The surface this antibody Fv covers is largely hydrophobic: a β-strand with backbone available for pairing, the helices beside it, and the start of the chain. It belongs to an NAD(P)-binding domain-containing protein from Streptomyces.

Target: MERIGIIGVGEIGRAVVEGLSDGVEEPPEIHLSPRGARTAAELAGRYPNVRARAGNQDVVDGSDVVIVAVRPQDRAEALDALLVGLGRPGRPS

Starting Fv: VH: QVQLVESGGGVVQPGRSLRLSCAASGFTFIISSMHWVRQAPGKGLEWVAIIKFDGSNKYYADSVKGRFTISRDNSKNTLHLQMNSLRAEDTAIYYCARLSSLDNPLIIFTKNYVWGQGTTVTVSS VL: QSVLTQPPSVSEAPRQRVTISCSGSSSFIGSNYINWYQQFPGKAPKLLIYYDRVRPSGVSDRFSGSKSGTSASLAISGLQSEDEAYYYCAAWDYSLNRYVFGGGTKLTVL

Predicted complex (target, then binder):
């Protein structure tokens, strides 16, 4: 099962976590970015498969799939950060 | 392990139909947009179709629009391509693939991009 | 009329550096990320580069991608005989909602 990272834990990010976790017998491991910390903490408390991470790089490093669920105006910055993380050498998948 | 396995290829006469299937394992299929790509003998890669992760948006190459239908069954982790009104120029190896693209309003990245081994479709008169 | 144009073939000696070009309109190249695929005869393609320059896990740092103006480039340094393959550039066309492949380039290591 791929580990799933979510950058941007607003309404879209919450819906993705809930869709992957509610009523699912073996839900995937989910790592949430620290942005939107109240929502991230709430979801991490509700779902045992969900963890709030210290930073975006921790999300990228711990994940096999990364979903960028941020506002349109924030997407370029979030994408640049992800591209740096995805280009890191030597991480086995 | 991440894997895609195509099936359903064969030899058919022009004007007939075939249905291709692709079984996915080792990755989270329900959040993945999926593609069909074909390659005619001795030719380059030609994109055929995409279906978005929730099944709501489908797009096709002009060469197959109106004849081919892409579909998915998320409960079985399977992708399908219904090919109607087949023509000689549809002869190719057909691959299912998890391609690298930003084709989704939820920008989805993966470290596991994969192609299947392909299934051969021959349309001969 | 290909949206992405590649030379049909390139060749270079072992241990040297080769560059494979992928040309398009400035609006297409500037608006869409370029991916690169490697394909050996009889095998399925494999992703080498995505988002213009990002290497997936397991791809050698001898492979690099870049993009400028009307073209994208795949560079292969320290050329080895096992690099002989076909190389395709590709992109998702956001304006037309379609995936586009270049015509492919055969790399020969002399």
């Amino acid at each position: 099962m791929e580990r799933i990272g979510i950058i941007g834990v607003g309404e879209i990010g919450r819906a993705v976590v809930e869709g992957l976790s509610d009523g699912v017998e073996e839900p995937p491991e989910i790592h949430l970015s620290p942005r939107g910390a109240r929502t991230a903490a709430e979801l991490a408390g509700r779902y045992p498969n969900v963890r709030a991470r210290a930073g975006n790089q921790d999300v990228v490093d711990g994940s096999d799939v990364v979903i960028v669920a941020v506002r349109p105006q924030d997407r370029a910055e979030a994408l640049d950060a992800l591209l740096v993380g995805l280009g890191r050498p030597g991480r086995p998948s | 392990q991440v894997q895609l396995v195509e099936s359903g290829g064969g030899v058919v006469q022009p004007g007939r139909s075939l249905r291709l299937s692709c079984a996915a394992s080792g990755f989270t299929f329900i959040i993945s947009s999926m593609h069909w790509v074909r390659q005619a003998p001795g030719k380059g890669l030609e994109w055929v179709a995409i279906i978005k992760f929730d099944g709501s948006n489908k797009y096709y190459a002009d060469s197959v629009k109106g004849r081919f239908t892409i579909s998915r069954d998320n409960s079985k982790n399977t992708l399908h391509l219904q090919m109607n009104s087949l023509r000689a120029e549809d002869t190719a190896i057909y691959y299912c693939a998890r391609l690298s693209s930003l084709d989704n309003p939820l920008i989805i990245f993966t470290k596991n991009y994969v192609w299947g081994q392909g299934t051969t479709v021959t349309v001969s008169s | 009329q290909s949206v992405l144009t590649q030379p049909p073939s390139v060749s270079e000696a072992p241990r040297q550096r080769v560059t494979i070009s992928c040309s398009g309109s400035s609006s297409f190249i500037g608006s869409n990320y370029i991916n690169w695929y490697q394909q050996f005869p009889g095998k399925a393609p494999k992703l080498l580069i995505y988002y213009d320059r990002v290497r997936p896990s397991g791809v050698s740092d001898r492979f690099s991608g870049s993009k400028s103006g009307t073209s994208a480039s795949l560079a292969i340094s320290g050329l080895q005989s096992e690099d002989e393959a076909y190389y395709y550039c590709a992109a998702w066309d956001y304006s037309l909602n379609r995936y586009v492949f270049g015509g492919g380039t055969k790399l020969t290591v002399l």

Every structure and effect on binding here comes from computation, not experiment. Numbering runs sequentially along each chain. Binder residues are labelled heavy or light, and all others are the target's.

Initially, heavy CDR3 pairs with the strand at Val66 and Val68, heavy CDR1 covers Glu2 and Ile4, and the light chain rests on helix residues Leu79, Leu83 and Leu86. Each variant is built on the template, the best design so far.

Variant 1, heavy p.Thr28Ile with p.Phe109Leu, is a stronger predicted binder than the starting design. Heavy Ile28 keeps the backbone hydrogen bond to Glu2 and extends its packing from Ile4 to Glu2 and Pro28, plausibly suiting this partly nonpolar patch. Heavy Leu109 gives up phenylalanine's bond to Val66 and its contacts with Val68 and the helix, and lies against Val65. The pose shifts, with heavy Leu106 replacing heavy Ile107 as the backbone partner of Val68. Neither change can be credited alone, and both enter the template.

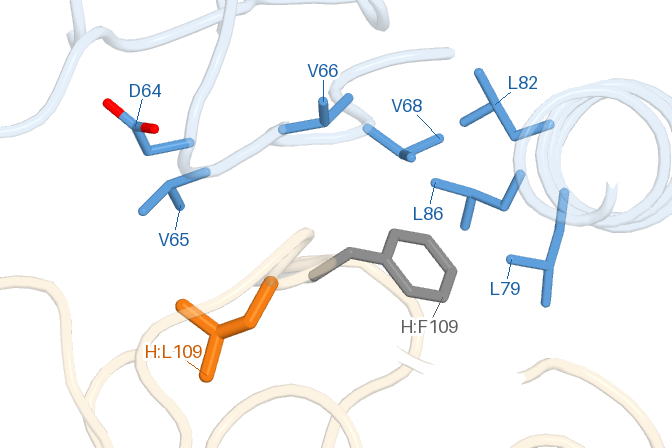
Heavy p.Phe109Leu near Val65, Val66 and Leu82, with the old side chain gray, the new one orange and target residues blue. These views use one predicted model apiece and draw its polar contacts as dashes; only those that persist from model to model count as bonds in the text.

Variant 2, light p.Tyr51Leu with p.Val54Ile, shows greatly reduced predicted binding. Light Ile54 still meets Leu86, but light Leu51 loses the tyrosine's contact with Leu83, and heavy CDR3 rearranges its contacts as the pose moves. A broad ring may cover this helix better than a branched chain. The template stays.

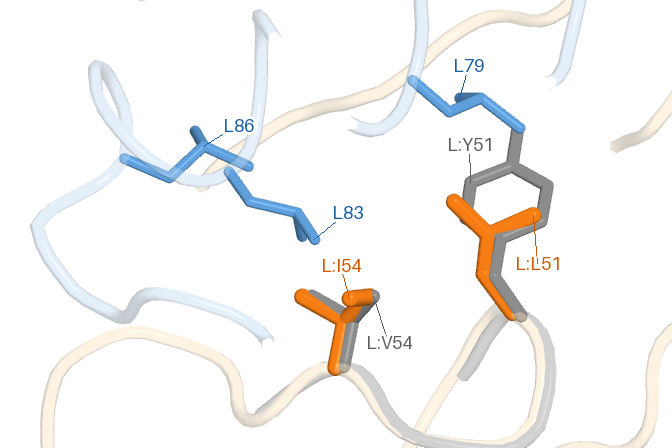
Light p.Tyr51Leu and p.Val54Ile beside Leu79, Leu83 and Leu86, with the old binder laid onto the new pose.

For variant 3, heavy p.Leu109Ile with p.Thr110Ser, predicted affinity is improved. Heavy Ser110 loses threonine's hydrogen bonds to the backbone of Ser63 and Asp64. In the shifted pose, however, heavy Ile109 leaves Val65 to pair with Val66 and pack against Leu82, while heavy Ile107 pairs with Val68 again. Isoleucine's β-branching favors an extended backbone and may support this register, though the serine could also contribute. Both changes are carried forward.

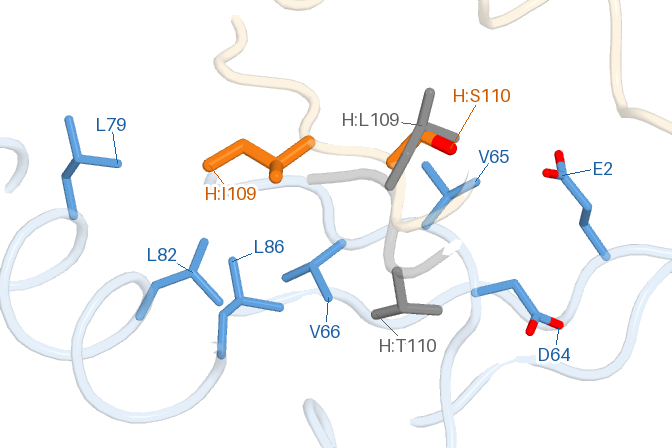
Heavy p.Leu109Ile and p.Thr110Ser near Asp64, Val66 and Leu82, with the old binder laid onto the new pose.

Variant 4, heavy p.Phe27Tyr with p.Ile28Val, is modelled as a binder roughly equivalent to the template. Either ring at heavy 27 lies against Glu2. Heavy Val28 loses its contacts with Glu2 but keeps Met1, Ile4 and Pro28, suggesting that a smaller hydrophobe can serve here. Neither change is adopted.

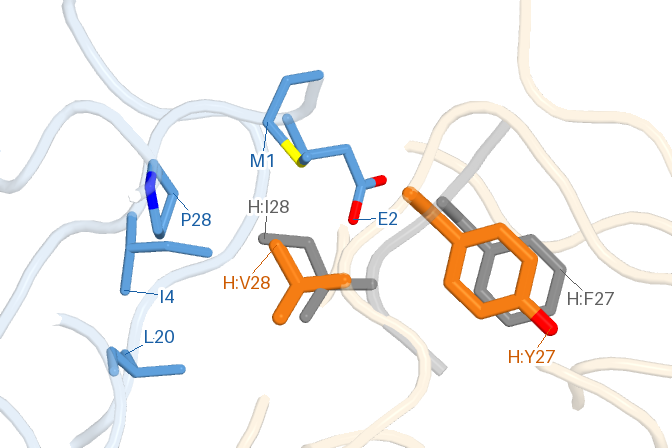
Heavy p.Phe27Tyr and p.Ile28Val beside Met1, Glu2, Ile4 and Pro28.

Variant 5, light p.Tyr33Gln with p.Tyr50Trp, shows sharply reduced binding in the model. Light Tyr33 covers Leu79 and Leu83, whereas the polar glutamine finds no lasting partner. Light Trp50, a framework residue, packs against Leu86, which tyrosine only grazes, and light Tyr51 reaches Leu79. These gains apparently cannot replace the lost ring, or the tryptophan carries its own cost. The template stands.

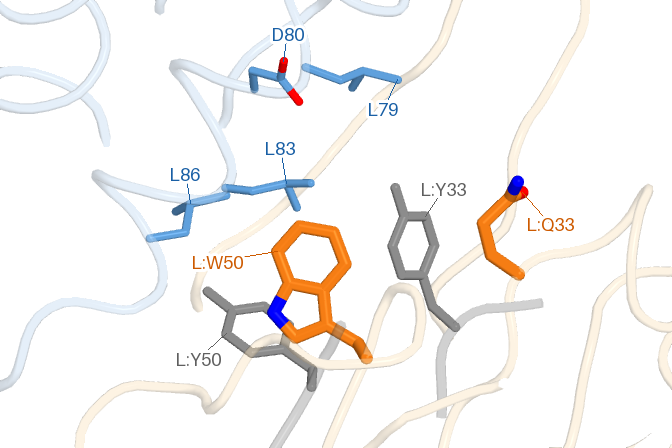
Light p.Tyr33Gln and p.Tyr50Trp near Leu79, Leu83 and Leu86.

For variant 6, heavy p.Phe27Ala with p.Leu102Ile, predicted affinity is severely compromised. In the template, heavy Phe27 rests on Glu2 and heavy Leu102 just brushes Leu79. The variant cannot be placed reliably on the target, so a cost from removing the ring is only a guess. Both changes are dropped.

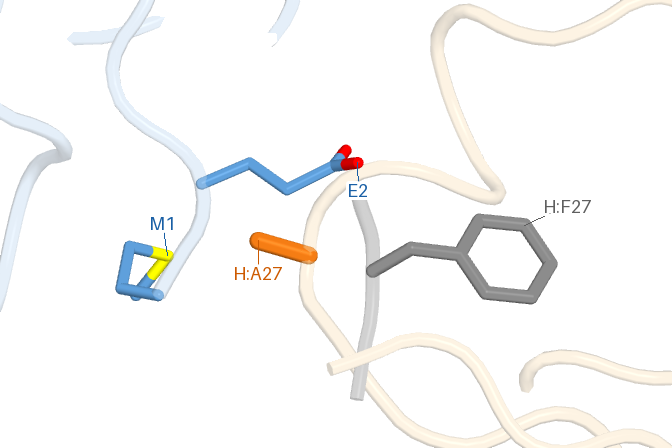
Heavy p.Phe27Ala beside Met1 and Glu2, with the variant laid onto the template's pose.

Variant 7, heavy p.Ile107Ala with p.Lys111Thr, is a far weaker predicted binder than the template. Heavy Ala107 preserves the pairing with Val68 but no longer reaches Arg75. Heavy Thr111 still bonds to Asp64, yet loses lysine's hydrogen bonds to the Val60 and Ser63 backbone and its packing, including against Leu86. Lysine's long chain can deliver a positive charge to backbone carbonyls that threonine probably cannot reach. Either truncation may matter, and neither is kept.

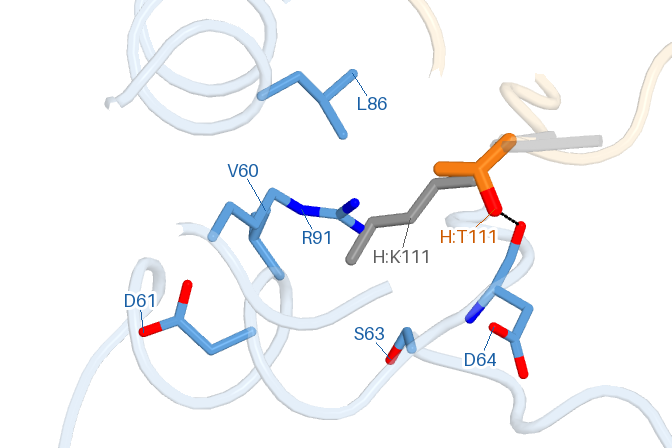
Heavy p.Lys111Thr among Val60, Ser63, Asp64 and Leu86.

Variant 8, heavy p.Ile31Val with light p.Tyr50Asn, shows reduced predicted binding. Heavy Val31 trades Ile4 and Val65 for Leu20 and Ile67, and light Asn50 loses a marginal contact with Leu86. Both changes remove nonpolar surface, which may explain the decline. The template is unchanged.

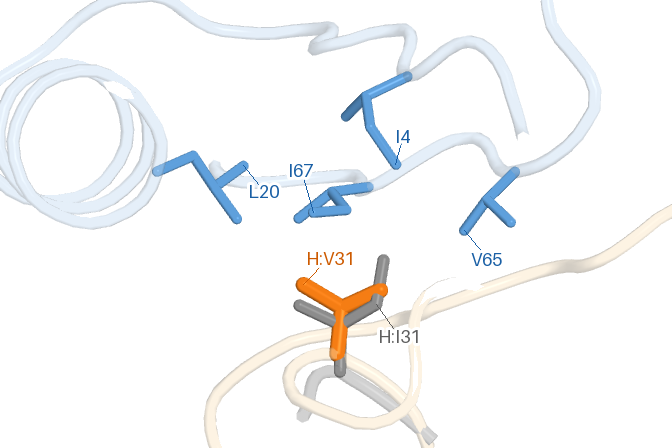
Heavy p.Ile31Val among Ile4, Leu20, Val65 and Ile67.

For variant 9, heavy p.Ile109Leu with light p.Tyr51Leu, computed affinity falls steeply. The contacts do not explain this: heavy Leu109 retains Val66 and Leu82, and light Leu51 retains Leu83. Light p.Tyr51Leu also appears in variant 2, which casts suspicion on it without isolating it. Neither change is retained.

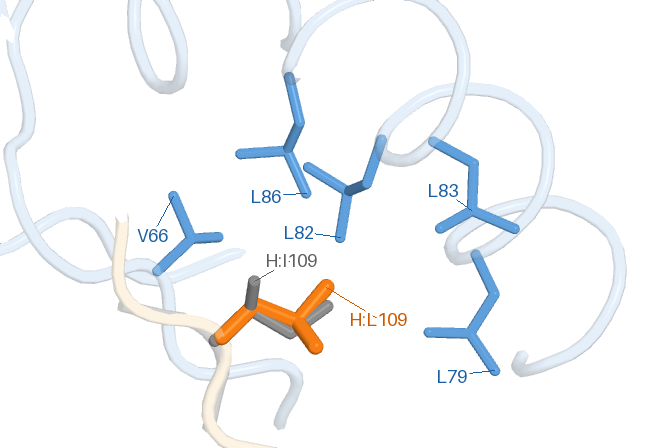
Heavy p.Ile109Leu near Val66 and Leu82.

Variant 10, heavy p.Ile109Tyr with p.Ser110Tyr, is expected to bind much more weakly than the template. Heavy Tyr109 keeps its backbone pairing but packs against Val66 and Leu86 instead of Leu82. Heavy Tyr110 settles on Val65, which serine only skims, and heavy Lys111 loses Leu86. Adjacent large rings may crowd this stretch, and the pair is discarded.

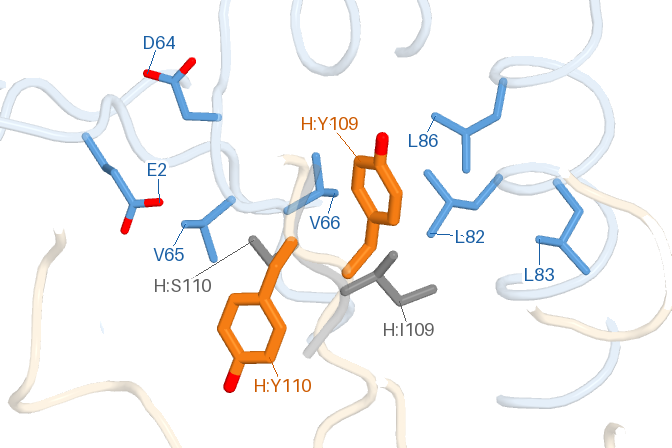
Heavy p.Ile109Tyr and p.Ser110Tyr near Val65, Val66, Leu82 and Leu86.

Variant 11, heavy p.Arg98His with p.Asn104Lys, shows essentially unchanged predicted binding. Heavy His98 loses the salt bridge to Glu2, heavy Lys104 loses a faint contact with Arg75, and heavy CDR1 sheds some packing. The salt bridge therefore seems dispensable, at least in this combination. The template stays.

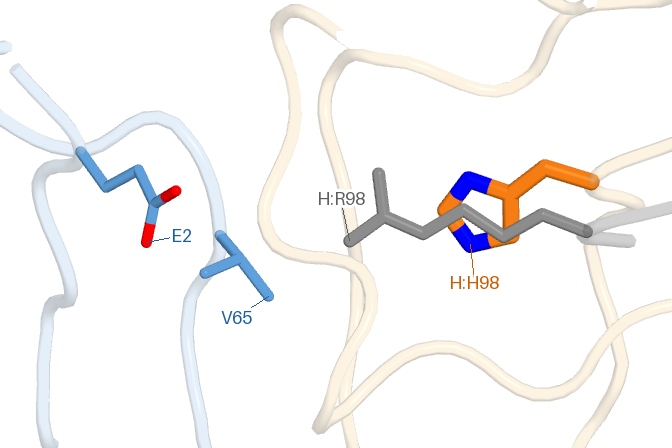
Heavy p.Arg98His near Glu2 and Val65.

For variant 12, heavy p.Asn104Thr with p.Ile107Trp, predicted affinity is compromised. Heavy Trp107 holds Val68 and Leu79 but loses Arg75, and heavy Thr104 is also out of steady contact with it. Since alanine at heavy 107 loses the same contact, isoleucine's shape may matter more than bulk. Both changes are set aside.

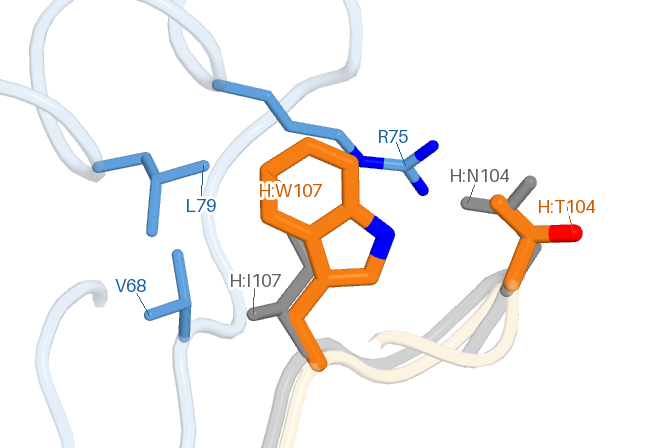
Heavy p.Asn104Thr and p.Ile107Trp beside Val68, Arg75 and Leu79.

Variant 13, heavy p.Arg98Ser with p.Ile108Val, is modelled as a far weaker binder than the template. Heavy Ser98 gives up the bridge to Glu2, and heavy Val108 only grazes Ile67, where isoleucine packs. Because variant 11 tolerates losing the bridge, the likelier causes are the lost packing or a small residue at heavy 98 supporting the loop poorly. The template holds.

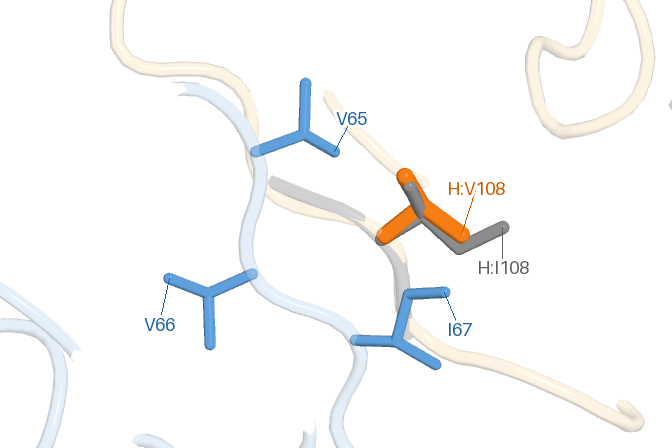
Heavy p.Ile108Val alongside Val65, Val66 and Ile67.

Variant 14, heavy p.Ile31Arg with p.Lys111Asp, shows greatly reduced computed binding. Heavy Arg31 leaves Ile4 and Val65 and hardly reaches Leu20, while heavy Asp111 keeps none of lysine's contacts. Charge probably suits the hydrophobic patch poorly, and a carboxylate cannot donate hydrogen bonds to carbonyls. The pose shifts, loosening heavy CDR1 from Glu2 and adding a salt bridge between light Arg53 and Asp80. Neither change is adopted.

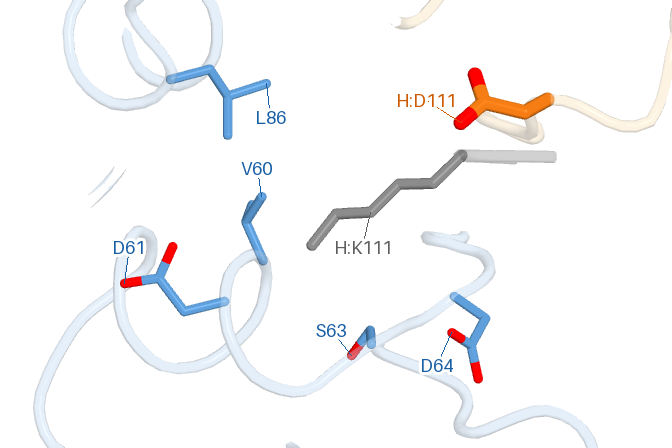
Heavy p.Lys111Asp near Val60, Asp61, Ser63 and Asp64.

For variant 15, light p.Tyr33Ser with p.Val54Met, expected affinity is much lower. Light Met54 meets Leu86 as valine does, but light Ser33 loses Leu79 and Leu83. This echoes variant 5 and suggests that these leucines favor an aromatic cover. The template stays.

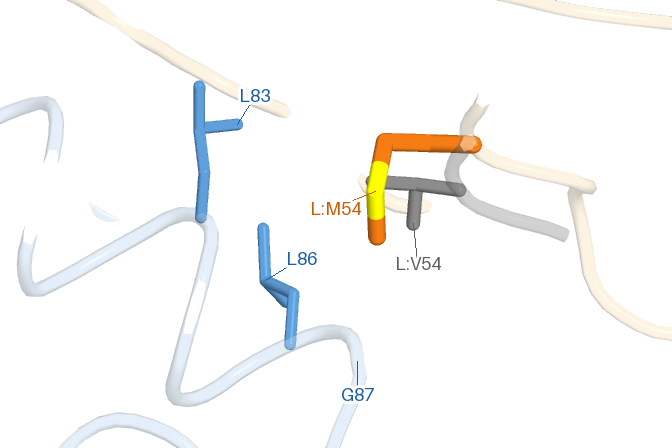
Light p.Val54Met beside Leu83, Leu86 and Gly87.

Variant 16, heavy p.Ile28Asp with p.Arg98Ala, is a far weaker predicted binder than the template. No dependable pose emerges, so its contacts are unknown. It replaces a hydrophobe next to Glu2 with a negative charge and removes that glutamate's positive partner, making repulsion and lost packing plausible causes. Both changes are dropped.

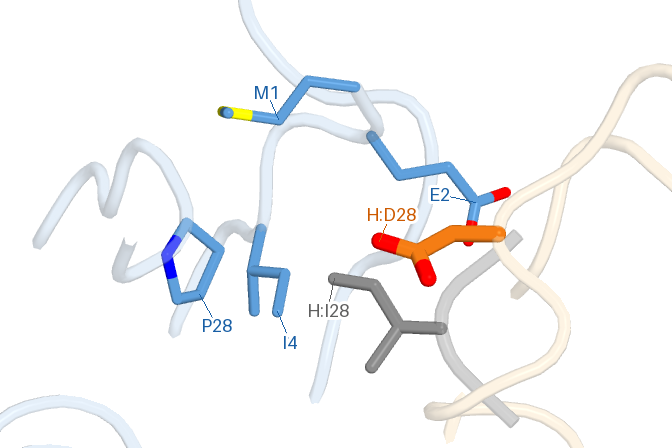
Heavy p.Ile28Asp near Met1, Glu2, Ile4 and Pro28.

The best design overall is variant 3, which differs from the start by heavy p.Thr28Ile, p.Phe109Ile and p.Thr110Ser. It is predicted to bind far better than the starting Fv, with moderate confidence in the modelled interface.

Final Fv: VH: QVQLVESGGGVVQPGRSLRLSCAASGFIFIISSMHWVRQAPGKGLEWVAIIKFDGSNKYYADSVKGRFTISRDNSKNTLHLQMNSLRAEDTAIYYCARLSSLDNPLIIISKNYVWGQGTTVTVSS VL: QSVLTQPPSVSEAPRQRVTISCSGSSSFIGSNYINWYQQFPGKAPKLLIYYDRVRPSGVSDRFSGSKSGTSASLAISGLQSEDEAYYYCAAWDYSLNRYVFGGGTKLTVL

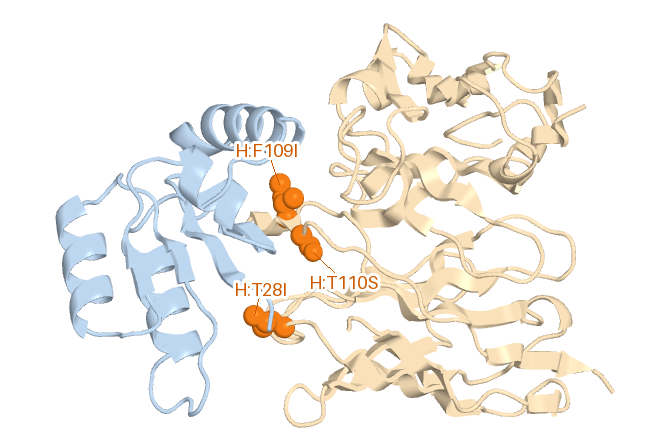
The whole final complex, with the target pale blue, the binder pale orange and side chains that differ from the start as orange spheres.

The predictions favor a binder that extends the target's β-sheet and covers the nonpolar surface around it, although paired changes leave each position's share uncertain. Heavy 107 and 109 pair with Val68 and Val66, and isoleucine is favored from heavy 107 through 109, followed by a small residue at heavy 110. Heavy Lys111 supplies a long hydrogen-bond donor for the backbone of Val60 and Ser63. Near the target's N-terminus, the preference is for an aromatic at heavy 27 and branched hydrophobes at heavy 28 and 31, while the salt bridge from heavy Arg98 appears optional. Light Tyr33 and light Tyr51 cover the helix leucines, with light Val54 alongside. The predictions disfavor removing those rings, crowding the paired strand with large aromatics, shrinking heavy 98 to serine or alanine, shortening heavy 111, and placing charges on the hydrophobic patch.